The target is bacterial ferrous iron transport protein A.

Target sequence: MDRISIIDLKKGEQAVIVSHHGGRVFERRMSSLGLRPNAVIKKISSQLFRGPVTVQVGNSQVALGHGMARRIYVERIGNE

Starting nanobody, numbered sequentially along its chain: QVQLVETGGGLVQPGGSLKLSCAASGSISKFFNMGWYRQAPGKQRELVATMYRHGYIISEDSVKGRFTISRDNAKNTVYLQMNSLKPEDTAVYYCNALGRRKSVIRYWGQGTQVTVSS

Folding the sequences together gives this model.
């Protein structure tokens, strides 16, 4: 089982979203950004000391605050 | 190229059951996940259920307890057992697989109609 949060994903690594650990408002907000269960993402960058995490989803890049990123769980696909 | 072929759709009364099958032309054990989406008229296609290669399952809240996804790796087939069907389940159901050749790719079937009507 390779389920981890987006925080623990490595730069450049792709993953598929499995679940959100948040309420209905959080899920709706993430879905509006394309961060739905079964969406494929790629981690583009992250900042030290709990900074934002940027992921590619489809043709868009989304910057997520640390608190939001830690609530999204993925399964790793690996590097390209 | 992997092909996905759905069977098992049809017309059923509310409260009834159907079992959908999706046969793949190649081995399904290497897909990251394989499962089902549906699209009702005038609505966006939505995830119904998918099973990851290690057996983990995610499903839409509205179908939990009523729909069960399973697979048979020897037959390269994934199933969706649909019980306690409601008119709201009426949609075209699509098989979907997430795999990797050189890059990550999604495969889609052609769809099978499920109609739940009194």
């Amino acid at each position: 089982m390779d389920r981890i949060s987006i925080i623990d994903l490595k730069k450049g690594e792709q993953a598929v979203i499995v679940s959100h650990h948040g309420g209905r408002v959080f899920e709706r907000r993430m879905s509006s950004l394309g961060l739905r269960p079964n969406a494929v993402i790629k981690k583009i960058s992250s900042q030290l000391f709990r900074g934002p995490v940027t992921v590619q989803v489809g043709n868009s890049q989304v910057a997520l605050g640390h608190g939001m990123a830690r609530r999204i769980y993925v399964e790793r696909i690996g590097n390209e | 190229q992997v092909q996905l072929v759905e069977t098992g759709g049809g017309l059923v009364q509310p409260g009834g059951s159907l079992k959908l099958s999706c046969a793949a032309s190649g081995s399904i054990s290497k897909f990251f996940n394989m499962g089902w989406y549906r699209q009702a008229p005038g609505k966006q296609r939505e995830l119904v259920a998918t099973m990851y290669r290690h057996g983990y399952i995610i499903s839409e809240d509205s179908v939990k307890g009523r729909f069960t996804i399973s697979r048979d790796n020897a037959k390269n087939t994934v199933y969706l057992q649909m019980n306690s069907l409601k008119p709201e389940d009426t949609a075209v159901y699509y098989c979907n697989a997430l795999g990797r050749r050189k890059s990550v790719i999604r495969y889609w079937g052609q769809g099978t109609q499920v109609t739940v009507s009194s």

Every structure and binding outcome here comes from computation, and none has been measured.

## Positions 32 and 53

Problem: Is Phe32Asp + Arg53Asn likely to harm binding?

Solution: Yes, likely very harmful. In the starting binder, Phe32 in CDR1 rests against target Ile77, while Arg53 in CDR2 only grazes target Glu75. The variant has no reliable modelled pose. A charged aspartate plausibly suits isoleucine poorly, but the two swaps cannot be judged separately.

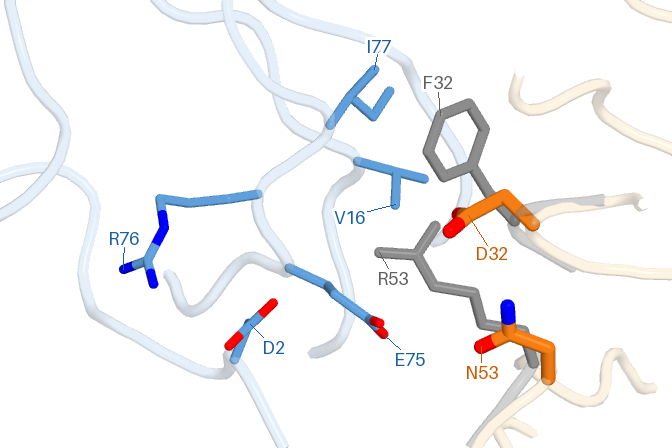
Phe32Asp + Arg53Asn, laid onto the earlier pose near target Glu75 and Ile77, with old side chains gray, new ones orange and target residues blue. Throughout, dashed lines are the polar contacts of just the one model drawn; the discussion ignores those that don't recur across predictions.

## Position 50

Problem: Would you call Thr50Leu a gain or a loss for binding?

Solution: A predicted gain, and it becomes the running best. In CDR2, threonine hardly reaches target Asn38, whereas the longer leucine packs against it. Binder Asn96 gains a hydrogen bond to Asn38, and binder Asp61 a salt bridge to target Arg24. Binder Ile58 moves from target Val18 to Pro37, which binder Leu47 releases. The benefit may come from this wider resettling.

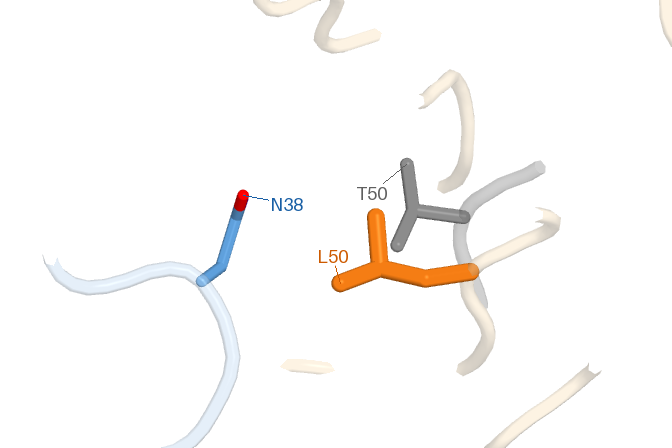
Thr50Leu beside target Asn38.

## Position 56

Problem: Does Tyr56Gly affect how the nanobody binds?

Solution: It seems to: predicted binding weakens. This CDR2 tyrosine lies against target Arg3 and Val18, while glycine makes no lasting contact. Binder Asp61 also loses its salt bridge. The broad ring probably supplies useful cover for the valine and the arginine's hydrocarbon stem.

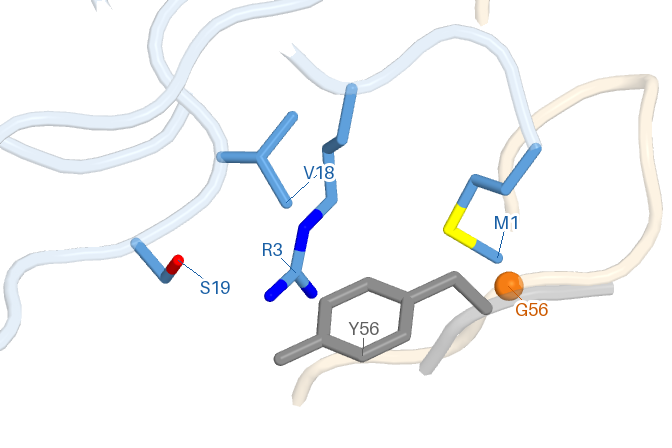
Tyr56Gly near target Arg3 and Val18.

## Position 50 with serine

Problem: Suppose Leu50Ser is introduced. What happens to binding?

Solution: Predicted binding stays about the same, and Leu50 is kept. Serine scarcely touches target Asn38. The binder loses the Asp61 salt bridge and the hydrogen bonds from its Asn96 to Asn38 and its Tyr52 to the target Ile17 backbone. However, binder Leu47 and Ile58 now pack on Asn38, so neighbors may compensate for the smaller side chain.

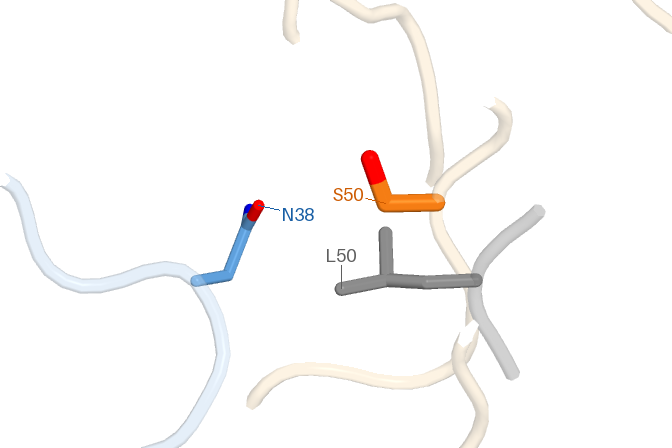
Leu50Ser beside target Asn38.

## Positions 32 and 52

Problem: Does Phe32Met + Tyr52Val weaken or strengthen binding?

Solution: It weakens predicted binding. Methionine preserves the contact with target Ile77. In CDR2, Tyr52 packs on target Val18 and hydrogen-bonds to the Ile17 backbone, but valine only skims Val18 and Glu75. Binder Arg106 also loses a hydrogen bond to target Asn38. The missing ring is the likelier cause, though the swaps come together.

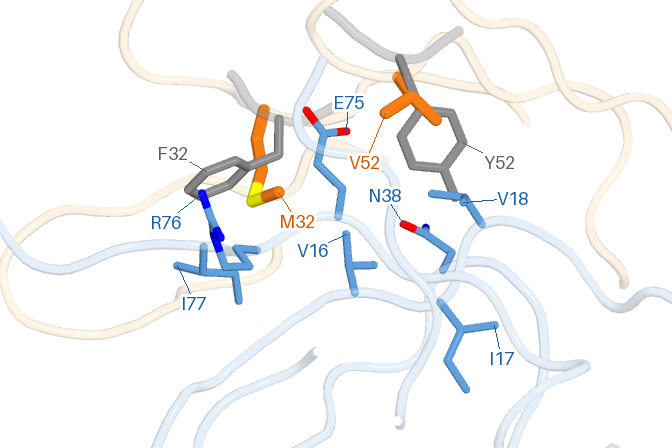
Phe32Met + Tyr52Val near target Ile17, Val18, Glu75 and Ile77.

## Positions 104 and 106

Problem: Does Val104His + Arg106Leu make this a weaker binder?

Solution: Yes, much weaker in the prediction, with no dependable pose. Both sit in CDR3: Val104 packs on target Ile77, and Arg106 hydrogen-bonds to the backbone and side chain of target Asn38. Leucine's side chain cannot make those bonds, and histidine brings polarity to a greasy contact. Either could be responsible.

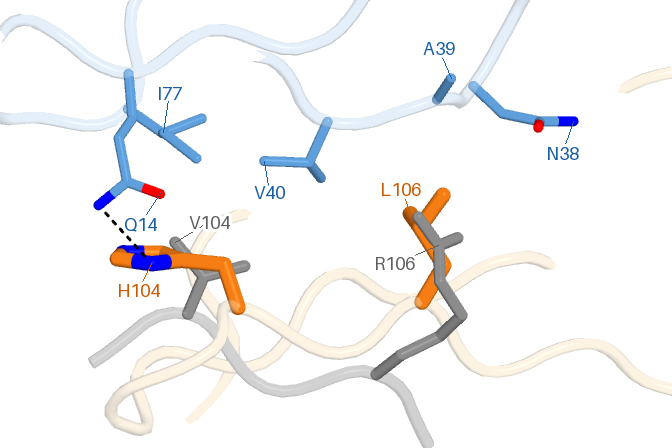
Val104His + Arg106Leu near target Asn38, Val40 and Ile77.

## Positions 50 and 54

Problem: Is Leu50Met + His54Arg likely to hurt binding?

Solution: Yes, a large loss is predicted. Methionine still packs on target Asn38. In CDR2, His54 brushes target Glu75, and the arginine settles against target Met1 instead of pairing with that acid. Binder Asp61 loses its salt bridge, but so does the neutral serine variant, so the contacts do not explain the drop.

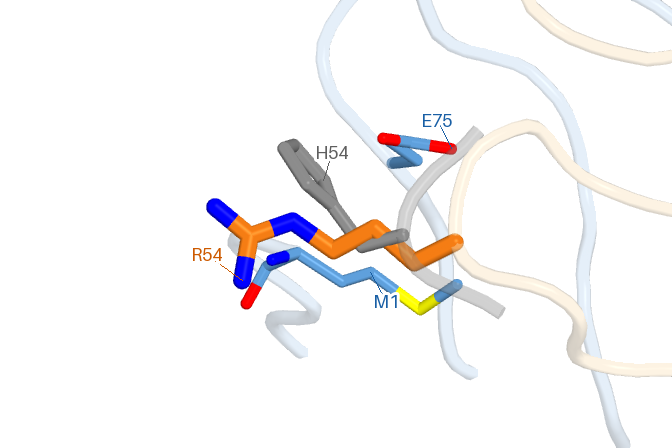
His54Arg near target Met1 and Glu75.

## Positions 33 and 104

Problem: In your view, is Asn33Tyr + Val104Met a gain or a loss?

Solution: Seemingly a heavy loss, with no convincing modelled pose. Binder Asn33, in CDR1, hydrogen-bonds to target Asn38, and Val104 meets target Ile77. Both replacements are larger and could crowd a close fit.

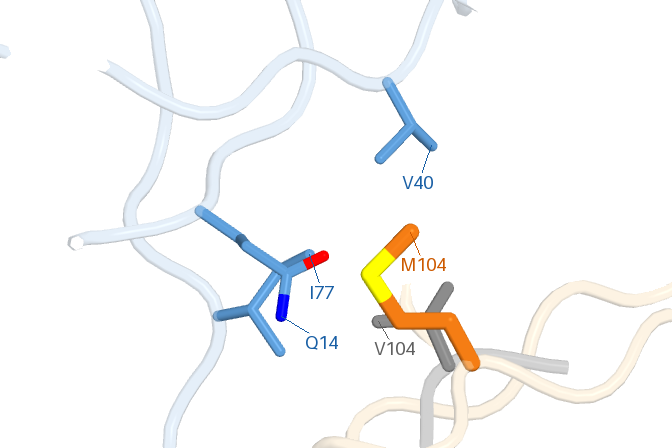
Val104Met near target Gln14, Val40 and Ile77.

## Position 33

Problem: Does Asn33Phe change how the binder holds the target?

Solution: It appears to: predicted binding falls sharply, and the pose becomes uncertain. Phenylalanine cannot replace the hydrogen bond to target Asn38 and needs much more room. Since this swap acts alone, it suggests that the ring at position 33 could also account for the preceding result.

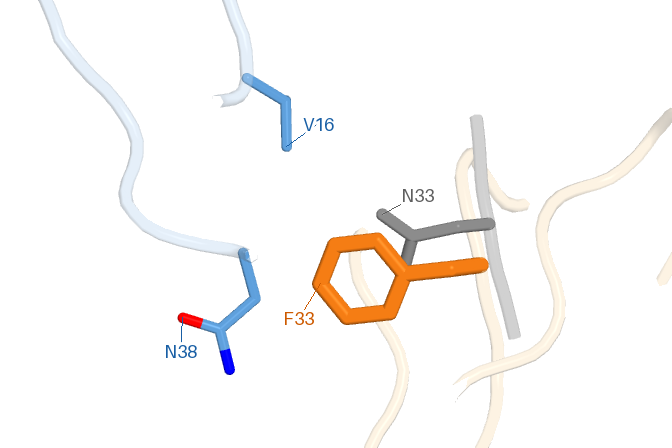
Asn33Phe near target Val16 and Asn38.

## Positions 56 and 98

Problem: Suppose Tyr56Arg + Leu98Gly is introduced. How does binding respond?

Solution: Predicted binding decreases greatly, leaving no trustworthy pose. Arginine replaces the ring lying on target Arg3 and Val18, which may bring like charges together. Glycine removes the CDR3 side chain covering target Val16 and Val40. Two packing contacts are disturbed at once, so their shares are unknown.

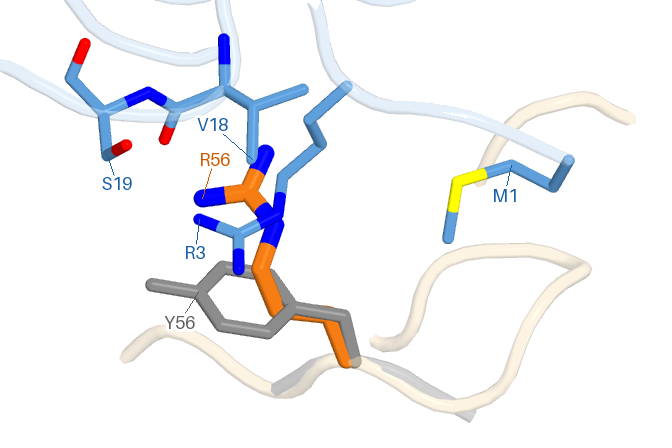
Tyr56Arg, laid onto the earlier pose near target Arg3 and Val18.

## Positions 33 and 56

Problem: Does Asn33Arg + Tyr56Arg strengthen or weaken binding?

Solution: It weakens predicted binding severely, again without a settled pose. Arginine can donate hydrogen bonds, but may be too long to take Asn33's place beside target Asn38. Position 56 again trades its ring for a positive charge near target Arg3. Neither swap is isolated.

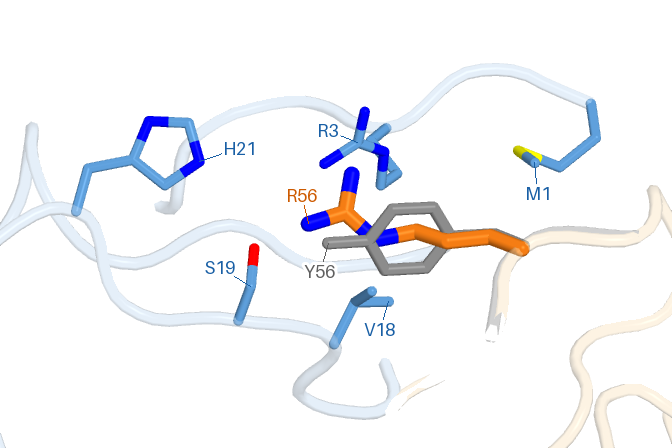
Tyr56Arg, laid onto the earlier pose near target Arg3, Val18 and His21.

## Positions 50 and 100

Problem: Does Leu50Ile + Arg100Ser make the nanobody a weaker binder?

Solution: Yes, it is predicted to be weaker. Isoleucine keeps the packing on target Asn38. Arg100, in CDR3, packs on target Ile77 and hydrogen-bonds to the Ile77 and Gly78 backbone, whereas serine holds no steady contact. Lost reach may be the cause. New bonds from binder Tyr52 to the Asn38 backbone and binder Arg53 to target Glu75 do not make up the difference.

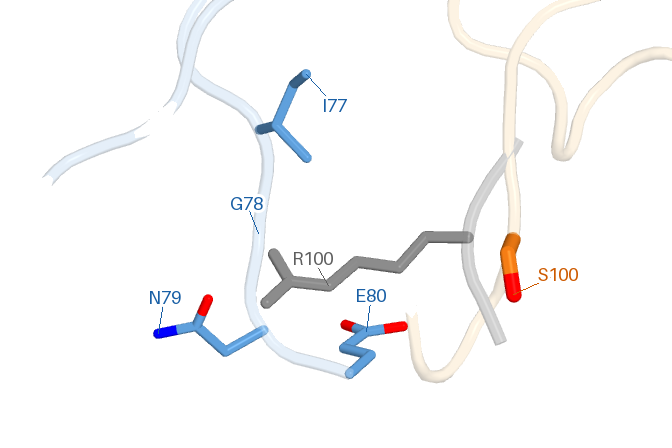
Arg100Ser near target Ile77, Gly78, Asn79 and Glu80.

## Positions 52 and 100

Problem: Is Tyr52Phe + Arg100Lys likely to be harmful to binding?

Solution: No, likely beneficial, and both swaps enter the running best. Phenylalanine keeps a ring on target Val18 while giving up the hydrogen bond to the Ile17 backbone. Lysine stays long and positive but only brushes target Ile77 through Glu80. Binder Ile58 leaves target Pro37, and the Asp61 salt bridge goes too. These losses do not explain the gain, though they suggest those bonds are dispensable.

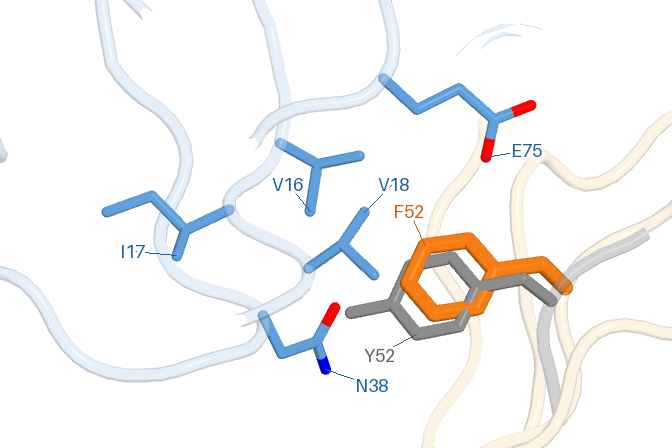
Tyr52Phe near target Val16, Ile17 and Val18.

## Position 52

Problem: Would you judge Phe52Ile a gain or a loss for binding?

Solution: A large predicted loss. The ring packs on target Val18, while isoleucine just grazes Val18 and Glu75. Binder Ile58 picks up Val18 and binder Lys100 bonds to the target Gly78 backbone, to little avail. As with valine earlier, a branched hydrophobic side chain seems to lack the ring's reach and flat face.

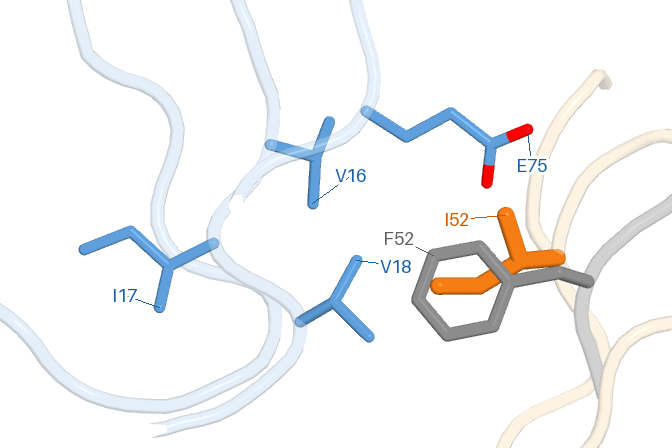
Phe52Ile near target Val16, Val18 and Glu75.

## Positions 96 and 104

Problem: Does Asn96Ser + Val104Asn affect binding?

Solution: It seems to: predicted binding weakens drastically, and no reliable pose emerges. In CDR3, Asn96 hydrogen-bonds to target Asn38, and Val104 nestles against target Val40 and Ile77. Serine may be too short for the first job and asparagine too polar for the second.

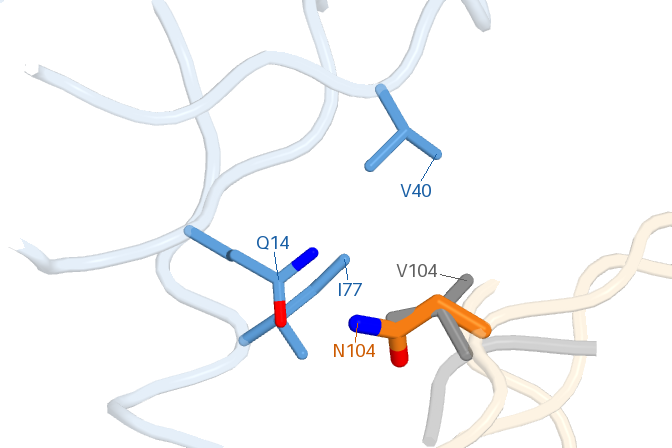
Val104Asn, laid onto the earlier pose near target Val40 and Ile77.

## Position 50 with position 100

Problem: Suppose Leu50Tyr + Lys100Ile is introduced. What becomes of binding?

Solution: Predicted binding drops steeply, and the pose shifts. Position 50 moves from target Asn38 to Ile77, and position 100 from the target's tail to Val16 and Val18. Binder Phe32, Tyr56 and Asn96 lose their contacts with target Ile77, Arg3 and Asn38, respectively. Tyrosine's bulk or isoleucine's greasiness may favor this different arrangement.

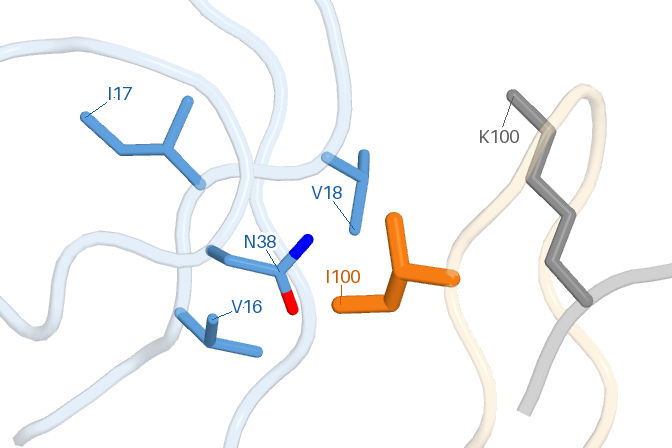
Lys100Ile near target Val16 and Val18, with the old binder laid onto the new pose.

## Positions 33 and 54

Problem: Does Asn33Thr + His54Ser weaken or strengthen binding?

Solution: It strengthens predicted binding, and both swaps join the running best. Threonine keeps the hydrogen bond to target Asn38 and adds packing on target Val16, a natural fit for a side chain with both hydroxyl and methyl groups. Where histidine only brushed target Glu75, serine hydrogen-bonds to it and touches target Asp2. Binder Phe52 spreads onto target Val16 and Ile17, and binder Ile58 regains target Pro37. Either swap, or both, may contribute.

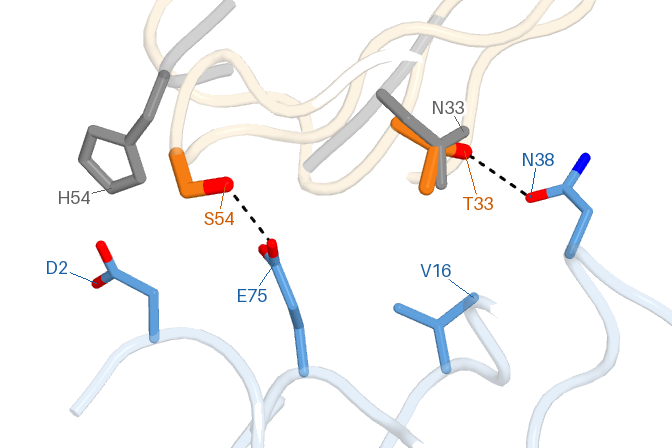
Asn33Thr + His54Ser near target Asp2, Val16, Asn38 and Glu75.

## Positions 50 and 98

Problem: Does Leu50Pro + Leu98Ile make this a weaker binder?

Solution: Yes, a far weaker one is predicted. Proline hardly meets target Asn38, and isoleucine keeps target Val40 but loses Val16. Binder Arg106 also gives up its packing and side-chain bond with Asn38. Since serine is tolerated at position 50, proline's backbone constraint or the altered branching at 98 seems a likelier cause than small size.

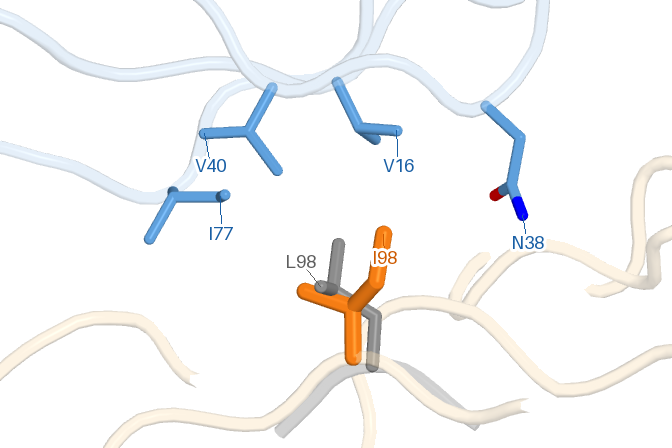
Leu98Ile near target Val16 and Val40.

## What this target wants

The best design overall carries Asn33Thr + Thr50Leu + Tyr52Phe + His54Ser + Arg100Lys. It has a confident modelled interface and is predicted to bind far better than the start.

Final sequence: QVQLVETGGGLVQPGGSLKLSCAASGSISKFFTMGWYRQAPGKQRELVALMFRSGYIISEDSVKGRFTISRDNAKNTVYLQMNSLKPEDTAVYYCNALGKRKSVIRYWGQGTQVTVSS

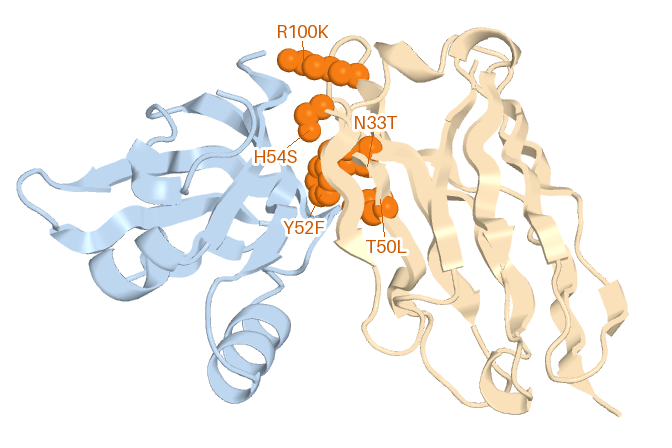
The final complex, with the target pale blue, the binder pale orange and side chains that differ from the start as orange spheres.

The predictions favor a ring of hydrogen bonds around target Asn38, supplied by binder Thr33, framework Tyr37, Asn96 and Arg106, with Leu50 packed alongside. Position 33 does best small and polar, while position 50 also accepts serine.

They also favor close hydrophobic cover of the target's strands. Binder Phe52 and Tyr56 lay rings over target Val18, Leu98 spans target Val16 and Val40, and Phe32 and Val104 meet target Ile77. At the edges, the favored choices are a small hydroxyl at binder position 54 for target Glu75 and a long, positive side chain at 100 for target Asn79 and Glu80.

The clearest things to avoid, in these predictions, are a ring at binder position 33 and the loss of one at 52 or 56. Paired swaps also caution against charged or polar residues at 32 and 104, arginine at 54 or 56, tyrosine or proline at 50, and replacing Leu98 or Arg106.